# Reshaping a minibinder's interface with a DUF551 protein

The target was a DUF551 domain-containing protein from Sphingomonas deserti, possibly one domain of it: MEQSWRPIDDHPLPEGPLLIVSEGRCCIAVLVGGTGPEGAWQVFMDPYTDALYAWPTHWLPLPDLPDQG

The starting design was a minibinder of 86 residues: SLNITAYAKAELDQEEAEKLAKEAAEKAKSAKSVEEAAARIYDFFLKKADNKVSMVAQPLPGGRVQLVFVFRKGGERFHNVQTIRQ

Here is the predicted structure of the unmutated complex.
Amino acid sequence: MEQSWRPIDDHPLPEGPLLIVSEGRCCIAVLVGGTGPEGAWQVFMDPYTDALYAWPTHWLPLPDLPDQG
Amino acid sequence: SLNITAYAKAELDQEEAEKLAKEAAEKAKSAKSVEEAAARIYDFFLKKADNKVSMVAQPLPGGRVQLVFVFRKGGERFHNVQTIRQ
């Protein structure tokens, strides 16, 4: 890692996919949310499988792709 | 918090997703623990396993639990949120 993991409350978060630490595991995720009867809600989701993650402890932006040709 | 992934019926739209989420939350309403609630919800969706559904439980203040559901039909996602007492 060229950057240190950032606490999840360290904003702003990237508007697209990011890396998160959820339950001690590194995952790719997107933040999704909306407004429901109980107010605003947010959750981190795997954009490919729709798996939902427990609230993360840390995040990183996605690294640059290798071999940028 | 607890995560599940299961499948729901193929003819899903936003109204049916909300109905399923409400039914799942009702099954969890009398559970005595988060683990029991998750087991009841998992069993409910196993019996309906025709489409993909994901859920996570997130704590709220006051001993409530927020259940966030994501349903997928084709290329579309449907969200629903239910609140239950812990």

The site lay mostly on the target's strands, where W41, V43, M45 and L52 offered a hydrophobic surface flanked by the acidic E38 and D50. The binder met this surface with its own strands, using V56, V68, V70, H79 and V81. Binder R64 formed a salt bridge with target E38, while binder R72 and R77 paired with target D50. All structures and binding outcomes described here were computed, not measured.

## The hydrophobic middle and its flanks

In the first candidate, V68T likely favored complex formation, by a large predicted margin. On binder strand 3, valine had packed against target W41 and V43, whereas threonine lay against V43 and L52. Elsewhere, binder T5 gained packing with target P37 and E38 and a hydrogen bond to E38, and binder R77 stopped packing against target D50. Threonine keeps valine's branched shape but trades a methyl for a hydroxyl. That hydroxyl showed no hydrogen bond to the target, so the benefit may have come from a shift in how the binder sat. V68T was carried forward.

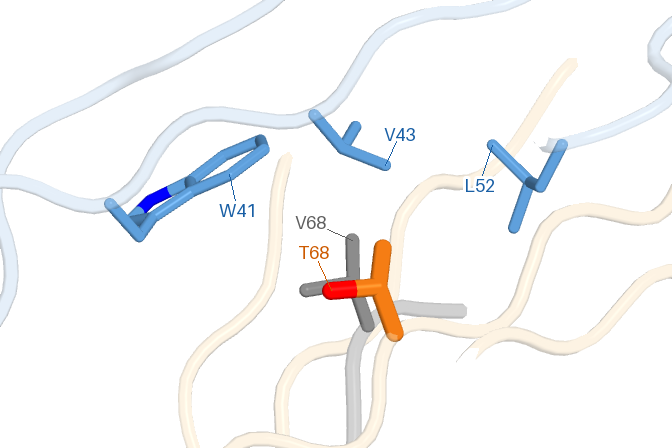
V68T is shown near target W41, V43 and L52, with the old side chain in gray, the new one in orange and target residues in blue. Throughout, dashed lines are the polar contacts of just the one model drawn; the discussion ignores those that don't recur across predictions.

Computed binding for T5S/K9I was essentially unaltered. On binder strand 1, S5 still touched target E38 but lacked threonine's hydrogen bond to it and its contact with P37. I9 lay against target W41 as lysine had, without the hydrogen bond to the G33 backbone. Either these bonds contributed little or the substitutions offset each other. Neither was kept.

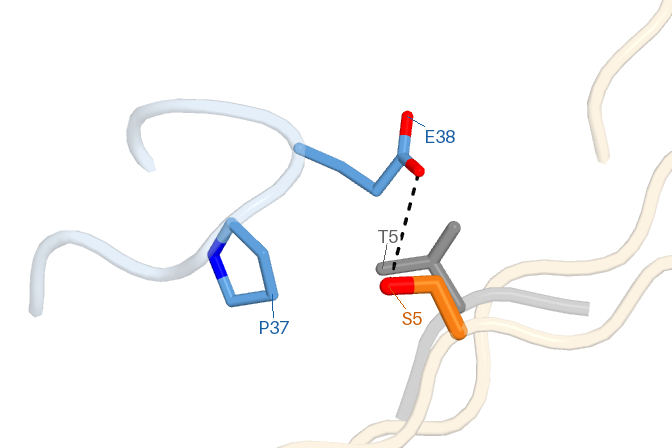
T5S is shown beside target P37 and E38.

Once R77Y was in the sequence, predicted affinity was far lower. From binder strand 4, arginine had packed against target M45, hydrogen-bonded to the P47 backbone and formed a salt bridge with D50. The variant could not be placed reliably on the target, so its contacts were unknown. Tyrosine has no positive charge to offer an aspartate, which was a plausible reason for the decline.

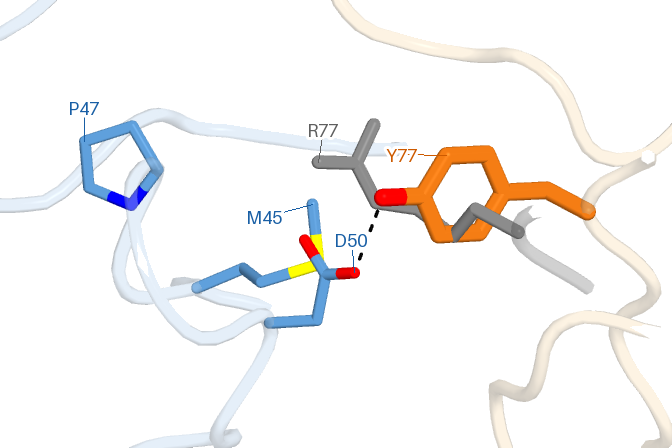
R77Y is shown with target M45, P47 and D50.

## Strand 1 and the target loop around P37

Modelled engagement of the target by the Y7S variant persisted about unchanged. The tyrosine on binder strand 1 had rested against target G36, P37 and W41. Serine made no lasting contact, and binder T5 also lost its hold on target P37 and E38. The ring therefore seemed dispensable despite its visible packing, but the V68T design remained the best so far.

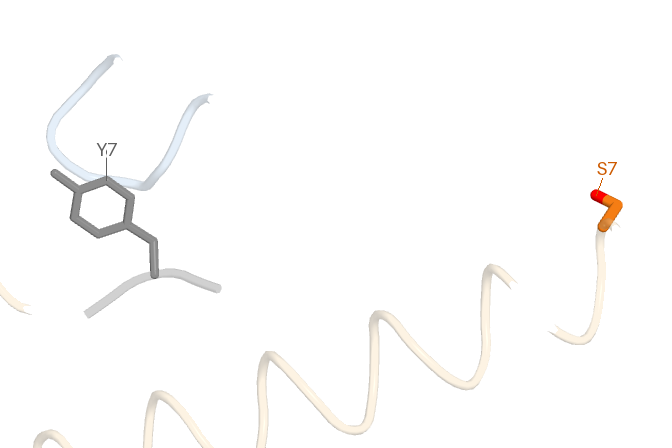
Y7S is shown with the old binder laid onto the new pose and no target residue close enough to draw.

The Y7I mutant was classified by prediction as strongly affinity-reducing. No dependable complex emerged to show what replaced tyrosine's contacts with target G36, P37 and W41. Loss of the ring alone could not be the explanation, since serine had been tolerated. Isoleucine branches close to the backbone, unlike either residue, and that shape may have fitted poorly here.

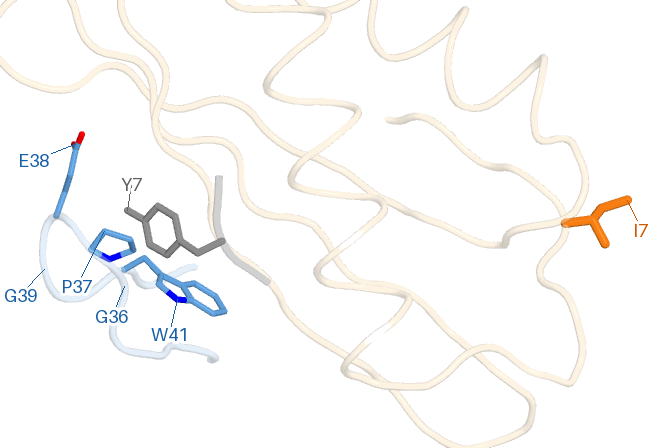
Y7I is laid onto the earlier design's pose, near target G36, P37, E38, G39 and W41.

## Around target L52 and the acidic residues

V56I/R64F likely disfavored complex formation, according to the prediction. On binder strand 2, isoleucine extended valine's contact with target L52 to Y53 and A54. On strand 3, phenylalanine only grazed target E38, where arginine had made a salt bridge. Binder K9 also lost its packing with target W41, and binder Q58 its hydrogen bond to the target Q42 backbone. The wider hydrophobic contact apparently did not repay these losses, although neither substitution could be blamed alone.

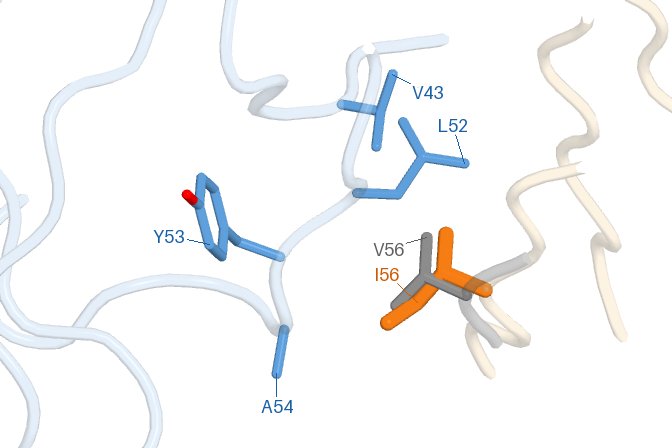
V56I, from the V56I/R64F candidate, is shown with target V43, L52, Y53 and A54.

For V56I/R72K, computed binding was much weaker. Binder V56 had touched target L52, and R72 on strand 3 had paired with target D50, but the variant's placement was too uncertain to read. Lysine preserves the charge while lacking arginine's reach and broad hydrogen-bonding group, which may have mattered. V56I was also a suspect, having appeared in both unfavorable pairs, but it was not tested alone.

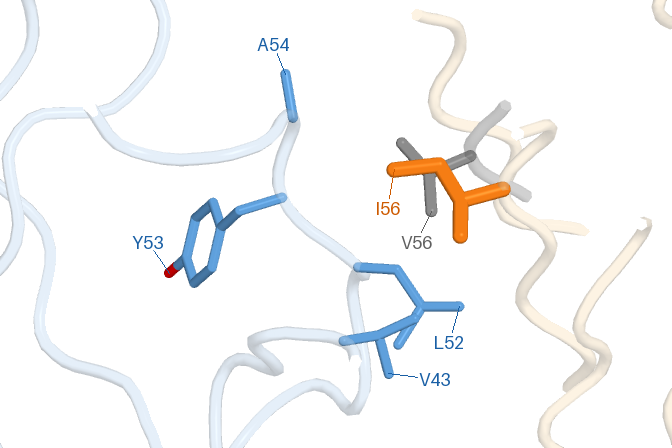
V56I, from the V56I/R72K candidate, is shown with target V43, L52, Y53 and A54.

With T83V in the sequence, expected affinity was higher. Threonine on binder strand 4 had packed against target E38, whereas valine had no consistent target partner. The contact between binder T5 and target P37 disappeared too, as did the salt bridge between binder R64 and target E38. These losses did not explain the gain, though valine's preference for strands may have helped. The V68T/T83V design became the best so far.

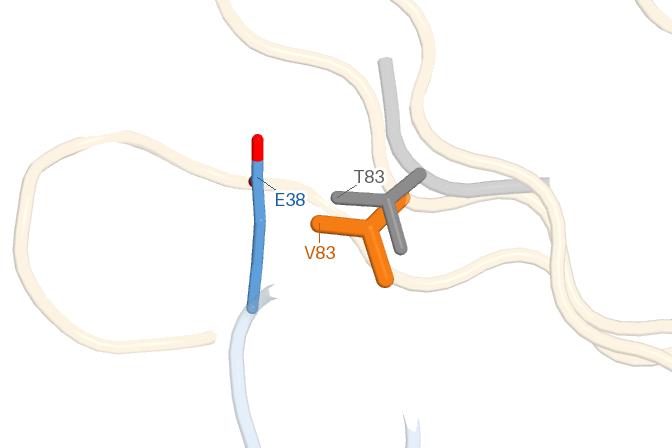
T83V is shown next to target E38.

Predicted engagement by the F69L variant waned. This position on binder strand 3 only brushed target L52 with either side chain. Binder T5 regained target P37, and binder Y7 added packing and a backbone hydrogen bond with target E38, so the contacts did not account for the decline. Phenylalanine may instead have supported the binder's own fold.

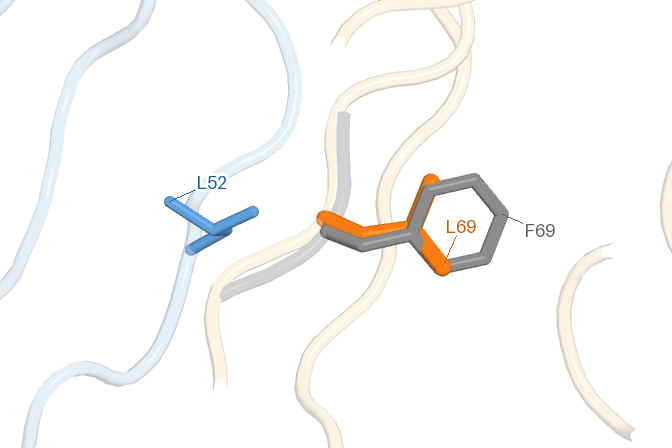
F69L is shown with target L52.

F69W fell in the class predicted to reduce affinity. Tryptophan, like phenylalanine, scarcely reached target L52, and no other contact changed. Side chains alternate between the faces of a strand, so with binder T68 and V70 facing the target, position 69 probably pointed inward. A snug space there could have disfavored both the smaller leucine and the larger tryptophan.

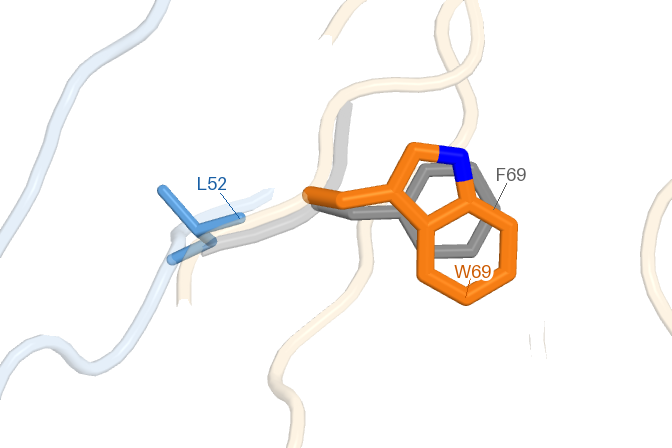
F69W is shown with target L52.

V56F likely disfavored complex formation, and the predicted loss was large. In the best design so far, binder V56 now reached target L52, Y53 and A54, and phenylalanine met the same residues. Binder Q66 lost its hydrogen bond to the target Q42 backbone, while binder R64 recovered its salt bridge with target E38. The ring added bulk without finding new partners and may have pushed the two surfaces out of alignment.

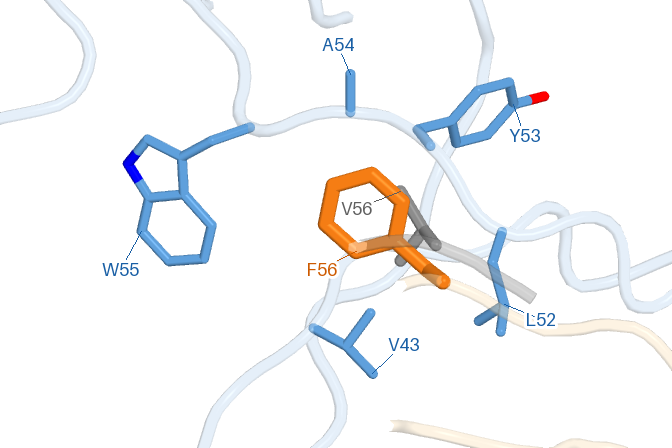
V56F is shown among target V43, L52, Y53, A54 and W55.

## Polar contacts along the binder's strands

The computation for S54D/R85N gave roughly unaltered binding. On binder strand 2, serine had hydrogen-bonded to the target D50 backbone and packed against L52, whereas aspartate bonded to the L52 backbone. On strand 4, asparagine gave up arginine's salt bridge with target E38 and found no stable replacement.

The changes spread further. Binder Y7 gained a hydrogen bond to the target E38 backbone, and binder Q58 and R77 gained packing with target W55 and D50, respectively. Binder K52 and R77 lost their bonds to the backbones of target T49 and P47, and binder V70 left target M45. Gains and losses may have balanced, and the pair was not kept.

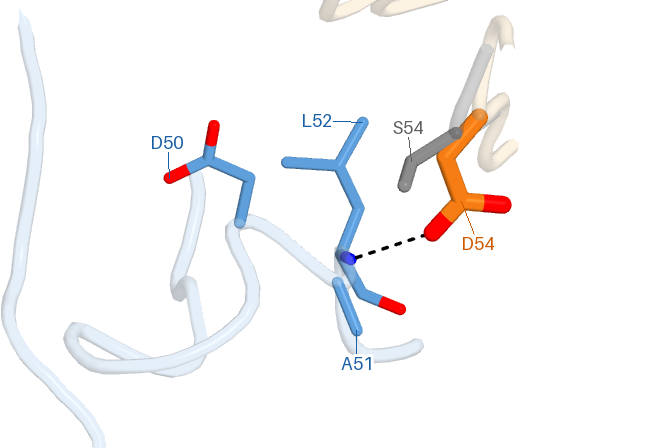
S54D is shown with target D50, A51 and L52.

Once K9L/Q66N was introduced, modelled affinity dropped sharply. Binder K9 had bonded to the target G33 backbone and packed against W41, but leucine only skimmed G33. On strand 3, the shorter asparagine lost glutamine's bond to the target Q42 backbone and hardly touched W41. Renewed contacts from binder T5 to target P37, and from binder R64 and V83 to target E38, did not compensate. The earlier tolerance of T5S/K9I cast suspicion on Q66N, but isoleucine had retained the W41 contact, so K9L could also have contributed.

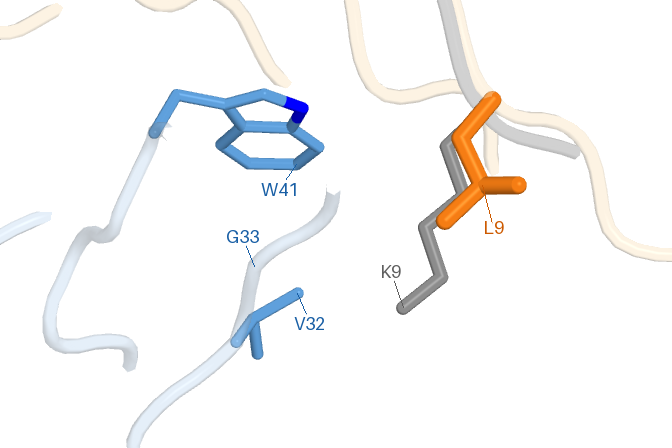
K9L is shown near target V32, G33 and W41.

Engagement by the R85K variant waned greatly in the prediction. Arginine on binder strand 4 had formed a salt bridge with target E38, and the lysine variant yielded no trustworthy arrangement. Positive charge alone was apparently insufficient. Yet R85N had been tolerated alongside S54D, so the salt bridge was not always required, and the size of this loss remained unexplained.

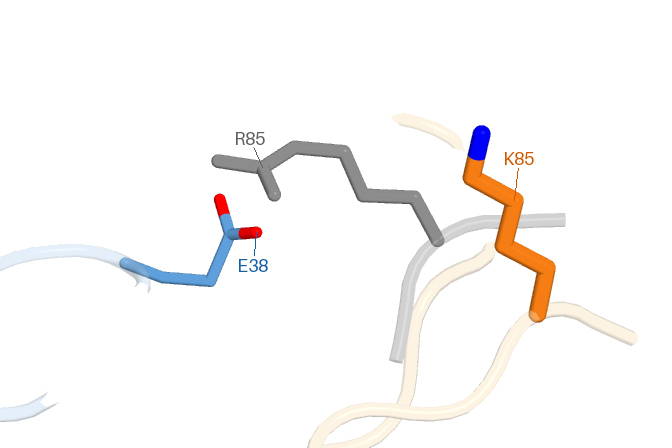
R85K is shown beside target E38.

## The surface around target W41

The predicted classification of V81W was strongly affinity-reducing. Valine on binder strand 4 had packed against target W41, and no convincing complex was obtained with tryptophan in its place. A compact side chain can sit closely against an indole ring, whereas a second indole probably needed more room than this spot offered.

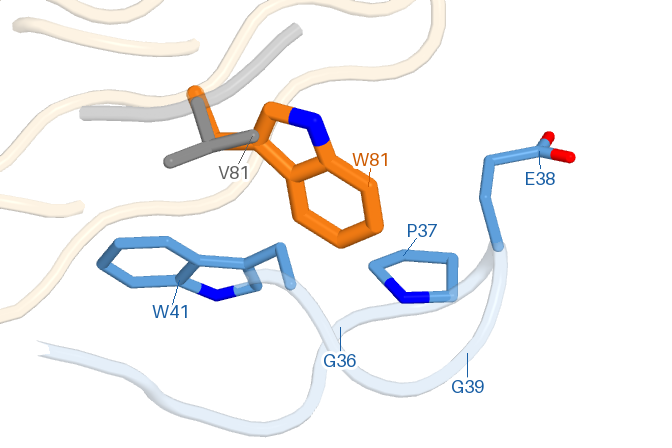
V81W is shown with target G36, P37, E38, G39 and W41.

Y7S/H79F likely favored complex formation, as modelled. Binder S7 only grazed target T35, G36, P37 and W41, where tyrosine had packed against G36 and W41. On strand 4, F79 kept histidine's partners, target V32, W41 and M45. Binder T5 regained target P37, binder R64 and V83 engaged target E38, and binder R77 lost its bond to the target P47 backbone.

Phenylalanine's nonpolar ring plausibly suited this hydrophobic patch better than histidine's polar one. The neutral result for Y7S alone pointed toward H79F, but it predated T83V, so the gain could be assigned only to the pair. Both substitutions joined the best design so far.

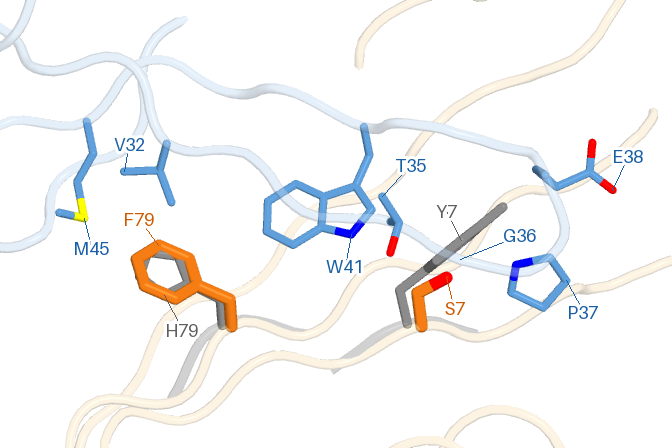
Y7S and H79F are shown with target V32, T35, G36, P37, E38, W41 and M45.

Binding computed for A6P was about the same. On binder strand 1, both alanine and proline made only glancing contact with target P37, while elsewhere binder Q58 gained packing with target W55. Proline often disrupts strands, but this position near the start of the chain seemed to accommodate it. The substitution was not retained.

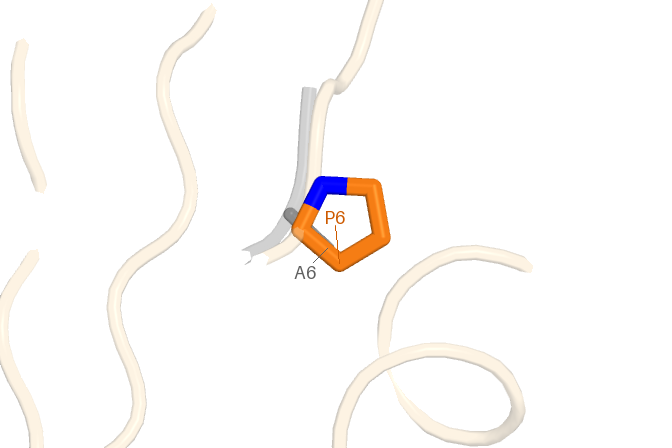
A6P is shown with no target residue near enough to be drawn.

## The target strand from D50 to L52

With S54M in place, predicted affinity was essentially unchanged. Serine on binder strand 2 had bonded to the target D50 backbone and touched L52, whereas methionine lay along D50, A51 and L52. Binder K52 lost its bond to the target T49 backbone. Broader packing may have made up for the missing hydrogen bonds, and serine stayed in the design.

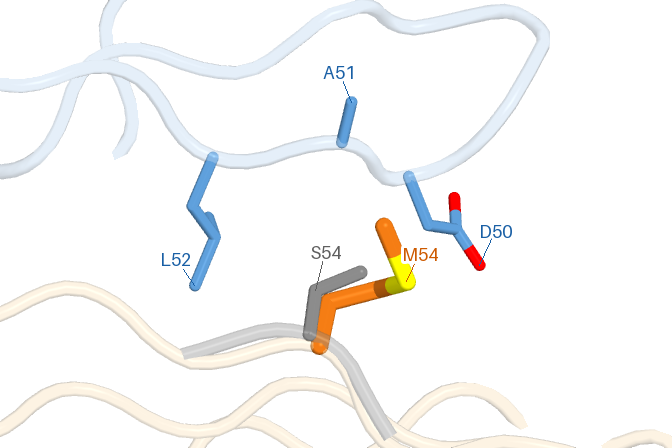
S54M is shown alongside target D50, A51 and L52.

Modelled engagement by the F69Y variant waned steeply. Phenylalanine on binder strand 3 had made only marginal contact with target L52, and the tyrosine variant could not be positioned with confidence. If this side chain faced the binder's interior, burying a hydroxyl would have been costly. Together with F69L and F69W, this suggested a need for both phenylalanine's shape and its nonpolar character.

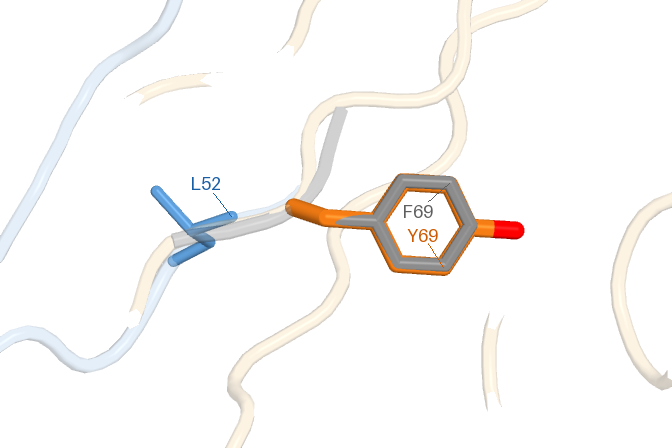
F69Y is laid onto the earlier design's pose, near target L52.

## The whole interface

The best design overall carried Y7S/V68T/H79F/T83V. Its interface was modelled with confidence, and it was predicted to bind far better than the starting design.

Its sequence was: SLNITASAKAELDQEEAEKLAKEAAEKAKSAKSVEEAAARIYDFFLKKADNKVSMVAQPLPGGRVQLTFVFRKGGERFFNVQVIRQ

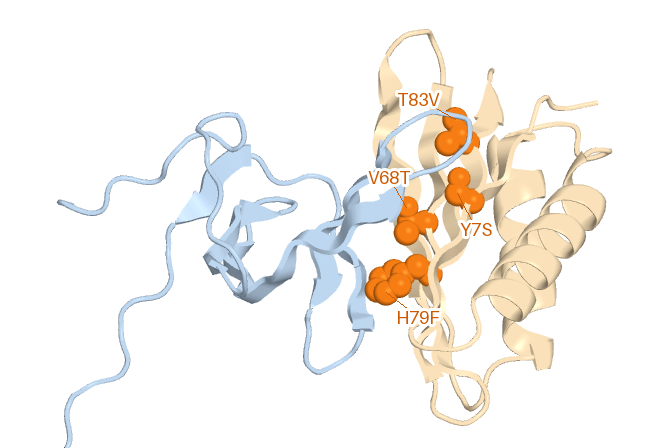
The whole final complex is shown with the target in pale blue, the binder in pale orange and the side chains that differ from the start as orange spheres.

The predictions favored a binder that covered the target's hydrophobic strands with mostly compact side chains. Binder V56, T68 and V70 surrounded target L52 and between them reached V43, M45 and Y53, while binder V81 sat against target W41. Threonine at 68 gave the largest improvement. A nonpolar ring at binder position 79, against target V32, W41 and M45, was favored together with serine at 7, and valine was preferred to threonine at 83.

Around this center, the favored design paired binder R72 and R77 with target D50, and binder R64 with target E38, although that last bridge came and went. Binder Q58 and Q66 hydrogen-bonded to the target Q42 backbone, and binder K9 reached target G33 and W41. Binder positions 5, 6 and 54 accepted the alternatives tried, without a predicted gain.

The predictions argued against large aromatic side chains at binder positions 56 and 81, isoleucine at 7, tyrosine at 77, and treating lysine as interchangeable with arginine, most clearly at 85. They also favored keeping binder F69, even though it hardly touched the target.